How can a small protein cover exposed aromatic rings while also satisfying the charged and polar groups around them? That is the problem posed by this site on a tetratricopeptide repeat protein from Burkholderiales.

Target sequence: MPTHWPAAQAGDHAGALRDAEALTRAHPTRSAGDWFNLGFLLEAAGRLADAEPAFRRALELDPKLDRAWYGLGLTLIRLHRFDDAVVALRRNTELQPMSPYGWYQLARVHMDRHEPDETLRIIRHLKGFEPKVAAQLERETGLQA

Starting minibinder, 90 residues: SDVDFSELDLDEDDSSDEALEDFAWRLHQVVQFLADAGYDETEELRAAVERFLKKKPSAAQLQDVTVSLRSGGPQFNEVADLAKAYLEAL

A model of the two together, with the target as the first chain:
């Protein structure tokens, strides 16, 4: 099976990640956004254990950075640390209560934790402002809110 | 489509680095939802990415969008390749 991957595509991801690592090393307290971008690139590269501290560093600099809470939550889900993922995703939903994506991920984590009553509460909540996302959760979980 | 793409709206007058970096992250959220929910919806996603590309994003912004799209799986590779082509043209 041919497995040749274009070097430019692989190099672009590695180059972006290397630049983000250098930036945060050179300026570790300048910008929560810099640490968030590093966390995002690490998570996308599957370097989950490295992504978590980058997102947490972003949150030390800016605890209201909603996208860093979401990125941390996704990372923790992929690390199978569901208890910690609930904490991060709840903070995301507090900061972005009308965005469905944090609620969607939180509902799914509660299913992974065998907590369908929590998922049902989220589905009921979403019906008030994002009924299509609520319906999607009912379809994929088999729950009826 | 049952999917809400309003998170990917870009103000026609806003080409700031902040807005374009925010787009890449909002795209990641949408792509993760589509992948997890089992959607192959790419036409509306492609249109959103095309509007982003008209803003003449930086190499870093193009790379972030490409990463977001590929992270959702192979069903997003056609749109990811579009963004990558703009990066290669810089």

Every structure and binding outcome here comes from computational prediction, not measurement. Each candidate is made from the parent, the best design so far, and replaces it only by outperforming it. Mutated residues belong to the binder, and the partners they touch belong to the target.

What happens when helix 3 takes Ala60 to Phe, Asp64 to Leu and Ser68 to Ala? Ala60 has no steady partner, Asp64 lies against Phe40, and Ser68 grazes that ring.

Prediction: The candidate outperforms the start in silico and becomes the parent. Phe60 reaches Ala16, Asp19, Ala20, Asn37 and Leu41, while Leu64 covers Phe40 and Leu41. Burying this largely nonpolar patch probably helps, though no single mutation can be credited.

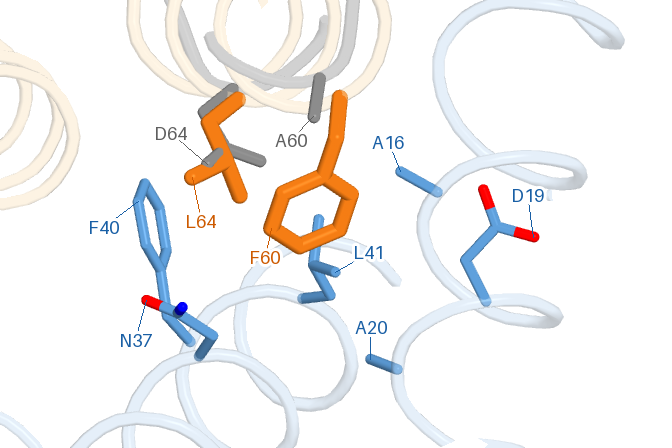
Ala60 to Phe and Asp64 to Leu, with old side chains gray, new ones orange, and target residues, including Phe40 and Leu41, blue. Dashes in these pictures mark polar contacts in a single prediction; some don't hold up in repeat predictions, and the text doesn't count them.

What follows from His28 to Phe, Gln63 to Lys and Val67 to Leu? His28 touches Phe40, Gln63 hydrogen-bonds to the Ala16 backbone, and Val67 meets His13 and Leu41.

Prediction: The set is predicted to be neutral. Phe28 adds Leu74, Lys63 loses the hydrogen bond, and Leu67 trades Leu41 for Trp5, so gains may offset losses.

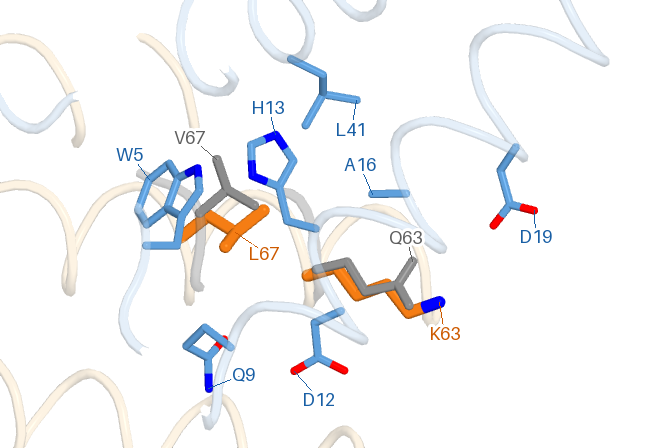
Val67 to Leu and Gln63 to Lys near target Trp5, His13 and Ala16.

How do Glu7 to His and Ala37 to Arg fare? Glu7, in a loop, hydrogen-bonds to Ser99 and touches Tyr101; Ala37, in helix 1, rests on Gln136.

Prediction: Together they are predicted to diminish binding. His7 loses the Ser99 bond. Arg37 forms a salt bridge with Glu140 but approaches Arg108, which may repel it.

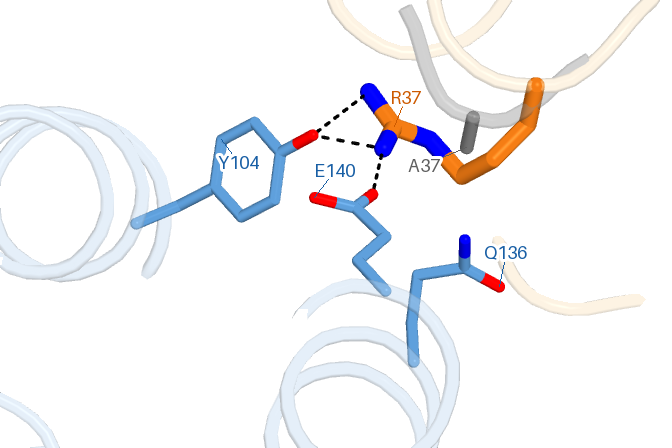
Ala37 to Arg with target Tyr104, Gln136 and Glu140.

What about Phe33 to Leu with Leu64 to Ile? Phe33, in helix 1, sits among Tyr101, Tyr104, Val133 and Gln136, while Leu64 covers Phe40 and Leu41.

Prediction: This pair underperforms in silico. Leu33 keeps only the tyrosines and Ile64 merely brushes Phe40, suggesting that shape matters as well as hydrophobicity.

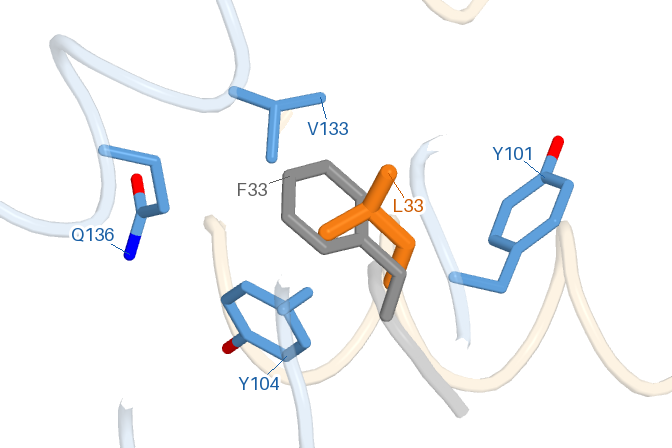
Phe33 to Leu among target Tyr101, Tyr104, Val133 and Gln136.

What do Glu7 to Asp, Glu21 to Arg and Ala37 to Ser do? Glu7 hydrogen-bonds to Ser99 and Glu21, in helix 1, to Asn37; Ala37 touches Gln136.

Prediction: They are predicted to destabilize the complex. The shorter Asp7 hardly reaches the target, Arg21 exchanges Asn37 for a salt bridge with Asp34, and Ser37 stays on Gln136. The lost hydrogen bonds may outweigh the bridge.

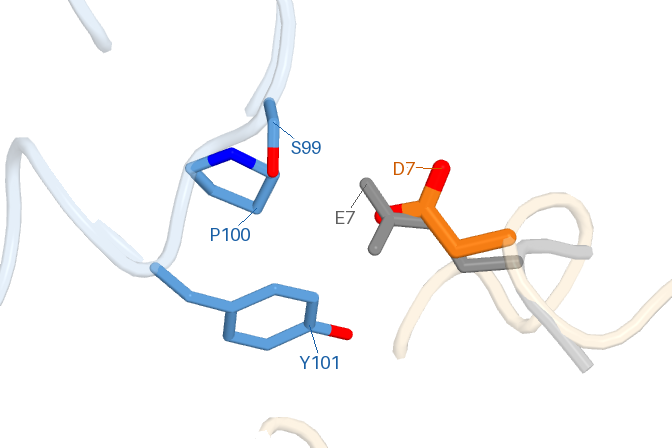
Glu7 to Asp beside target Ser99, Pro100 and Tyr101.

How does the interface take Gln29 to Asp, Phe33 to His and Val67 to Ala? Gln29 lies on Tyr70 and Tyr101, Phe33 spans from Tyr101 and Tyr104 to Val133, and Val67 meets His13 and Leu41.

Prediction: The combination is predicted to be strongly deleterious. His33 hydrogen-bonds to Gln136 but loses Val133, Ala67 loses Leu41, and Asp29 puts a charge against aromatic rings. Poorer nonpolar burial is a likely cause.

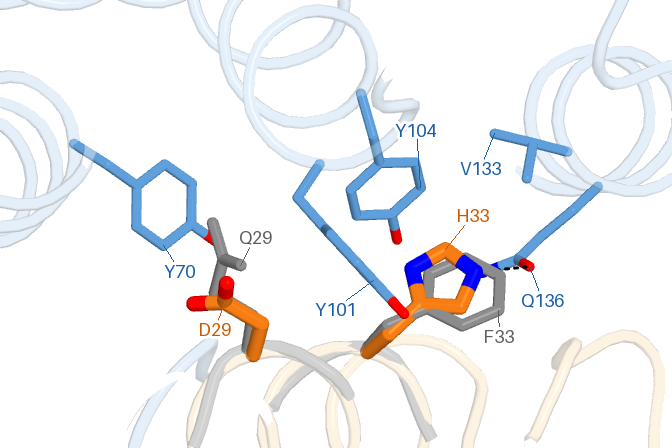
Phe33 to His and Gln29 to Asp near target Tyr70, Tyr101 and Gln136.

What comes of Glu7 to Ala, Asp36 to Tyr and Tyr39 to Trp? Glu7 bonds to Ser99, Asp36 in helix 1 forms a salt bridge with Arg108, and loop residue Tyr39 hydrogen-bonds to Arg139.

Prediction: The candidate matches the parent in silico. Ala7 disengages, Tyr36 lies along Tyr104, Gln105 and Arg108, and Trp39 meets Lys132 and Gln136. The larger rings may compensate for lost polar contacts.

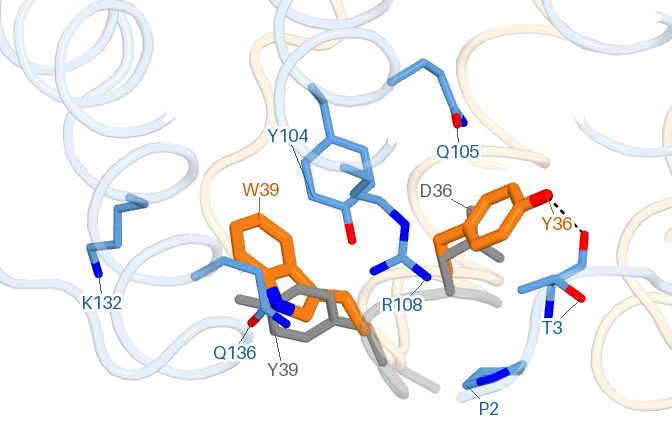
Asp36 to Tyr and Tyr39 to Trp near target Arg108, Lys132 and Gln136.

Where do Asp22 to Leu, Gln63 to Leu and Leu64 to Val lead? Asp22 skims Arg67, Gln63 bonds to the Ala16 backbone, and Leu64 covers Phe40 and Leu41.

Prediction: These mutations are predicted to diminish binding. Leu22 finds no partner, Val64 keeps its neighbors, and Leu63 moves to Trp5 and His13. The binder shifts, and its Phe60 leaves Ala16 and Asp19, perhaps because a positioning hydrogen bond is gone.

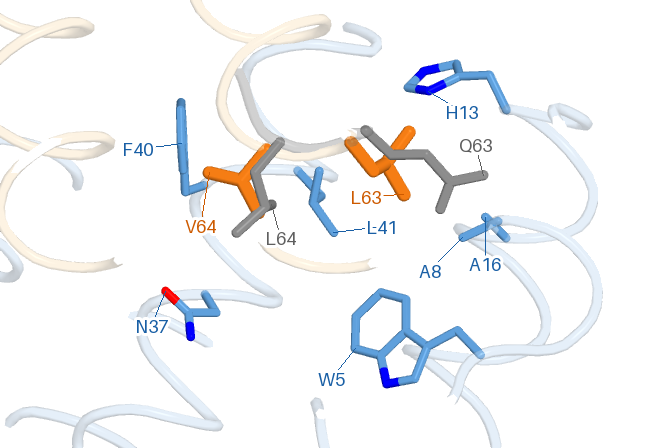
Gln63 to Leu and Leu64 to Val near target Trp5, His13 and Phe40.

What is the effect of Asp4 to Ser, Phe33 to Met and Asp36 to Ser? Asp4 sits near the like-charged Glu130, Phe33 reaches Val133 and Gln136, and Asp36 pairs with Arg108.

Prediction: A deleterious effect is predicted. Met33 touches only Tyr101 and Tyr104, and Ser36 gives up Arg108. Any relief of repulsion at position 4 seems insufficient.

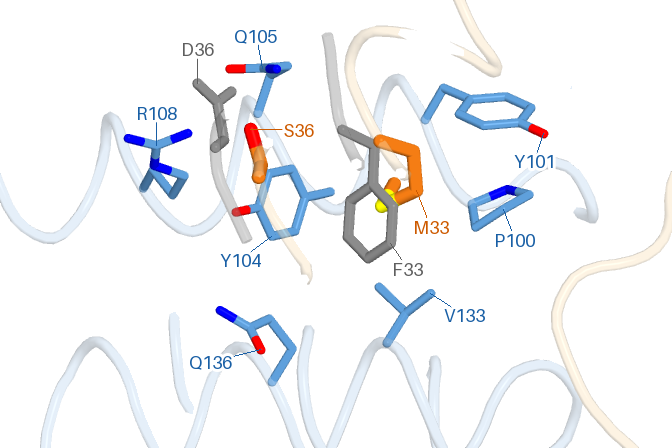
Phe33 to Met and Asp36 to Ser near target Tyr104, Arg108 and Val133.

How about Glu7 to Gln with Val67 to Phe? Glu7 contacts Ser99 and Tyr101, and Val67 contacts His13 and Leu41.

Prediction: In silico, the candidate underperforms. Both positions keep their partners, but binder residues Phe60, Gln63 and Thr66 lose contacts, suggesting that the bulky ring disturbs the seating of helix 3.

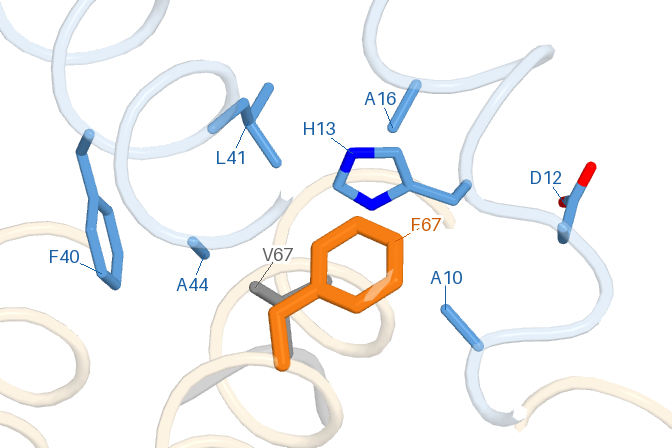
Val67 to Phe beside target His13 and Leu41.

What results from Phe60 to Leu and Thr66 to Phe? Phe60 covers the patch around Ala16 and Leu41, and Thr66 touches Asp12.

Prediction: The pair is predicted to be neutral. Leu60 only skims the patch, while Phe66 stays on Asp12. New salt bridges from binder Glu18 and Arg26 to target Arg67 and Asp66 may compensate.

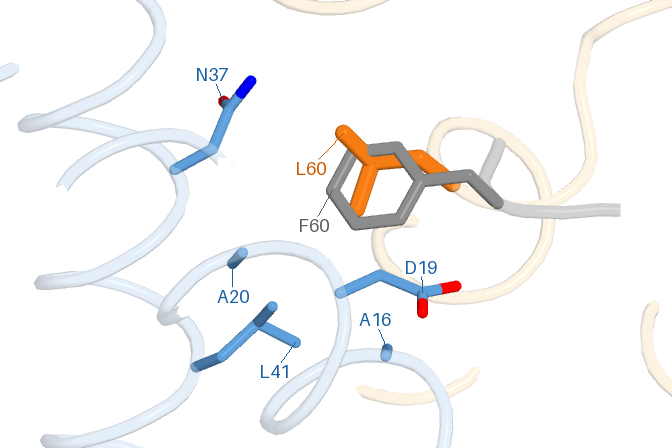
Phe60 to Leu with target Ala16, Asn37 and Leu41.

What if Arg26 to Met accompanies Phe33 to Met? Arg26 has no steady partner, whereas Phe33 contacts Tyr101, Tyr104, Val133 and Gln136.

Prediction: The mutations are predicted to destabilize the complex. Met26 grazes Tyr101, and Met33 loses Gln136. As with earlier replacements of Phe33, the large, flat ring appears hard to imitate.

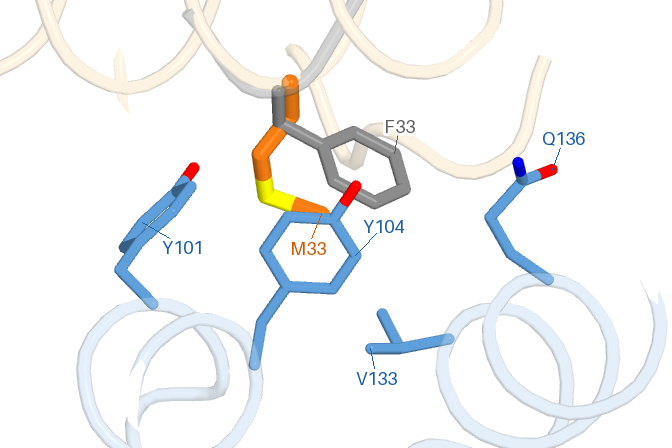
Phe33 to Met among target Tyr101, Tyr104, Val133 and Gln136.

How do Glu7 to Asp and Ser71 to Lys perform? Glu7 bonds to Ser99, and Ser71, in helix 3, makes no lasting contact.

Prediction: They are predicted to boost binding, and this candidate becomes the parent. Asp7 hydrogen-bonds to Tyr101. Lys71 touches Ala44 and forms a salt bridge with Glu43, despite nearby Arg78. That bridge plausibly helps, but neither mutation is tested alone.

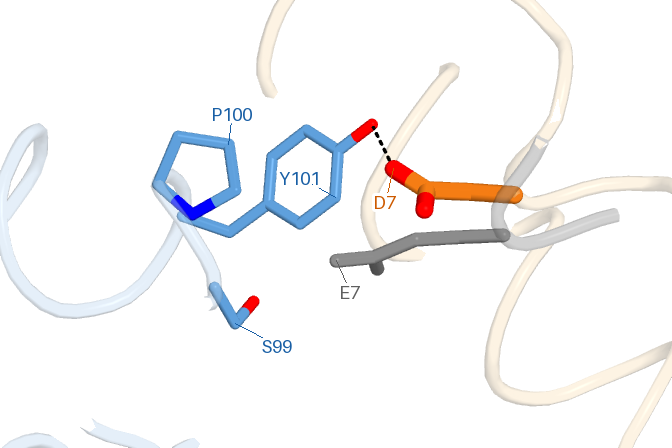
Glu7 to Asp near target Ser99, Pro100 and Tyr101.

What happens when helix 1 takes Trp25 to Gln, Val30 to Leu and Gln32 to Asn? Trp25 rests against Phe36, Arg67 and Tyr70, Val30 against Tyr101, and Gln32 against Leu74.

Prediction: Computed binding is essentially unchanged. Leu30 keeps Tyr101, while Gln25 hydrogen-bonds to Asn37 and Arg67, and Asn32 to Tyr70, possibly making up for the lost ring.

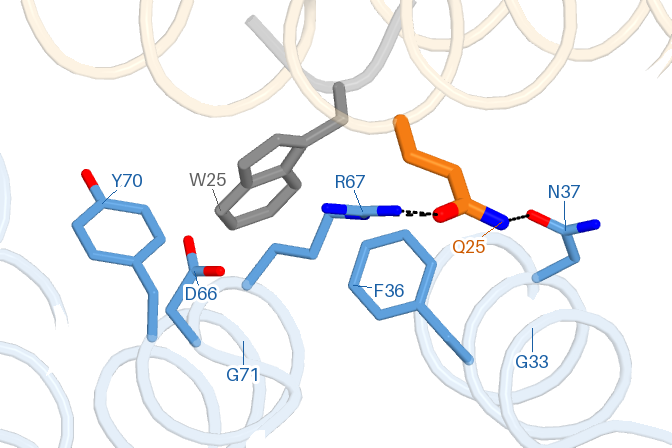
Trp25 to Gln with target Phe36, Asn37, Arg67 and Tyr70.

What about Ala68 to Phe, Arg70 to His and Lys84 to Asp? Ala68 grazes Phe40, Arg70 has no steady partner, and Lys84, in helix 4, brushes Asp12.

Prediction: The set underperforms in silico. His70 and Asp84 make no lasting contact. Phe68 settles on Phe40 as binder Leu64 leaves it, so the ring may displace useful packing.

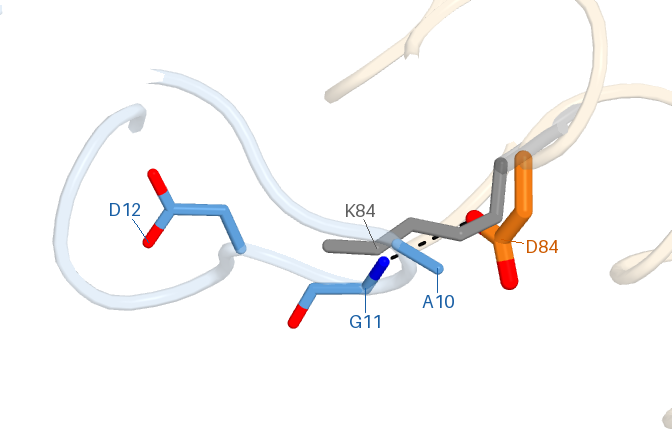
Lys84 to Asp near target Ala10, Gly11 and Asp12.

What follows from Ala37 to Met and Lys71 to Arg? Ala37 touches Gln136, and Lys71 pairs with Glu43.

Prediction: The pair is predicted to be deleterious. Both positions keep their partners, so their own contacts offer no explanation, although binder Val30 loses Tyr101 and binder Phe33 loses Gln136.

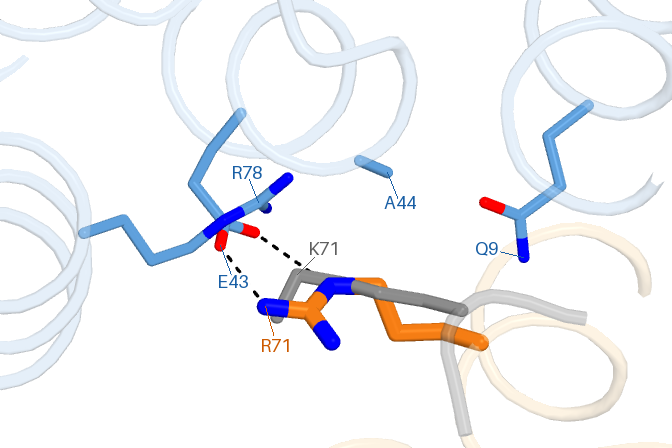
Lys71 to Arg with target Glu43, Ala44 and Arg78.

How does helix 3 take Gln63 to His and Ala68 to Glu? In this parent, Gln63 bonds to the Asp12 backbone and touches Ala16; Ala68 skims Phe40.

Prediction: The candidate underperforms by a wide margin in silico. His63 moves to Ala8, Gly11 and His13, and binder Phe60 leaves Ala16 and Ala20. Altered seating, or the charge of Glu68 beside Phe40, may be responsible.

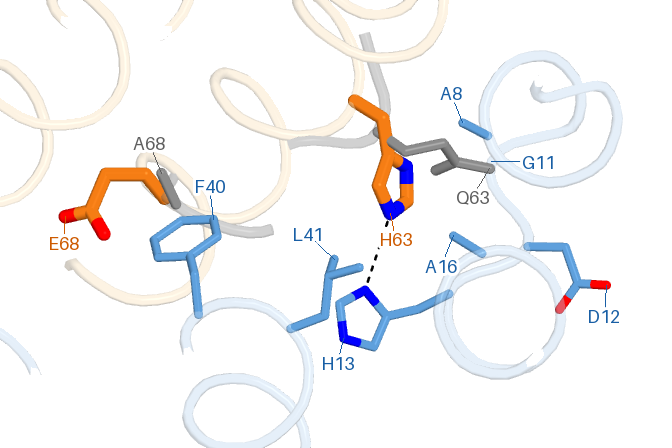
Gln63 to His and Ala68 to Glu near target His13, Ala16 and Phe40.

What do Phe60 to Glu and Lys84 to Arg bring? Phe60 contacts Ala16, Ala20, Asn37 and Leu41, while Lys84 scarcely reaches Asp12.

Prediction: Their net effect is predicted to be neutral. Glu60 hydrogen-bonds to Asn37 and Arg84 forms a salt bridge with Asp12, perhaps balancing the lost packing.

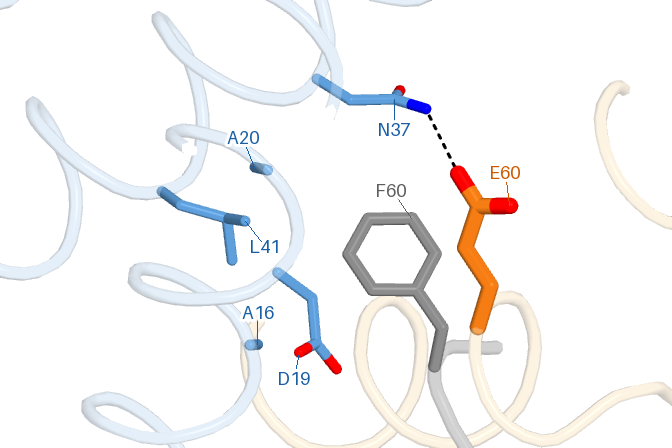
Phe60 to Glu with target Ala16, Ala20, Asn37 and Leu41.

What comes of His28 to Ser and Asp36 to Leu? His28 touches Phe40; Asp36 lies against Tyr104 and Arg108 and hydrogen-bonds to Gln105.

Prediction: The candidate is level with the parent in silico. The Gln105 bond disappears but both positions retain their packing, which may matter more here than polarity.

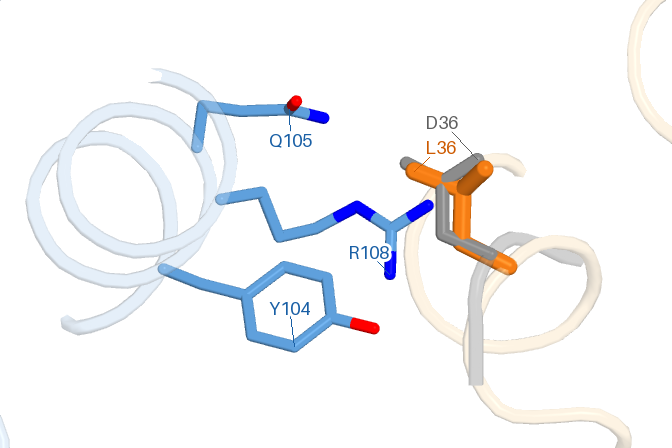
Asp36 to Leu beside target Tyr104, Gln105 and Arg108.

The best design is the parent carrying Glu7 to Asp, Ala60 to Phe, Asp64 to Leu, Ser68 to Ala and Ser71 to Lys. It far outperforms the start in silico, with a confidently predicted interface.

Final sequence: SDVDFSDLDLDEDDSSDEALEDFAWRLHQVVQFLADAGYDETEELRAAVERFLKKKPSAFQLQLVTVALRKGGPQFNEVADLAKAYLEAL

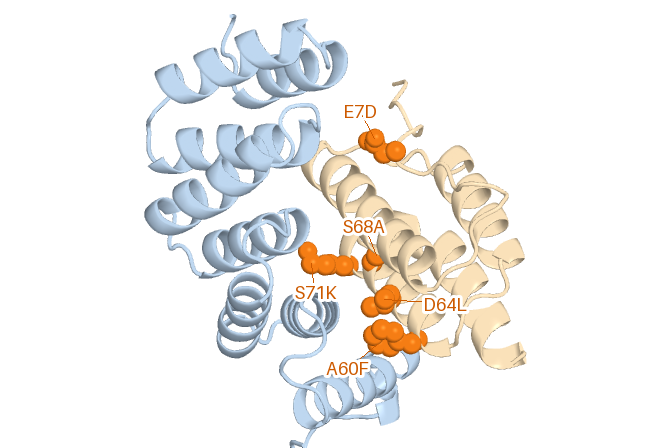
The final complex, with the target pale blue, the binder pale orange and mutated side chains as orange spheres.

Because mutations come in groups, preferences at single positions are inferences. On binder helix 1, the predictions favor Phe33 against target Tyr101, Tyr104, Val133 and Gln136, with a small Ala37 nearby. On helix 3, they favor Leu64 and a compact Val67 over target Phe40 and Leu41, Gln63 bonding to the target backbone, a small Ala68, and Lys71 reaching target Glu43. Binder Phe60 adds broad packing, although it and positions 25, 28 and 36 accept other chemistry in the combinations tried.

The predictions disfavor candidates that replace Phe33, put beta-branched residues at 64, enlarge 37 or 68, or place a ring at 67. New contacts appear most useful when they leave the existing packing of both helices intact.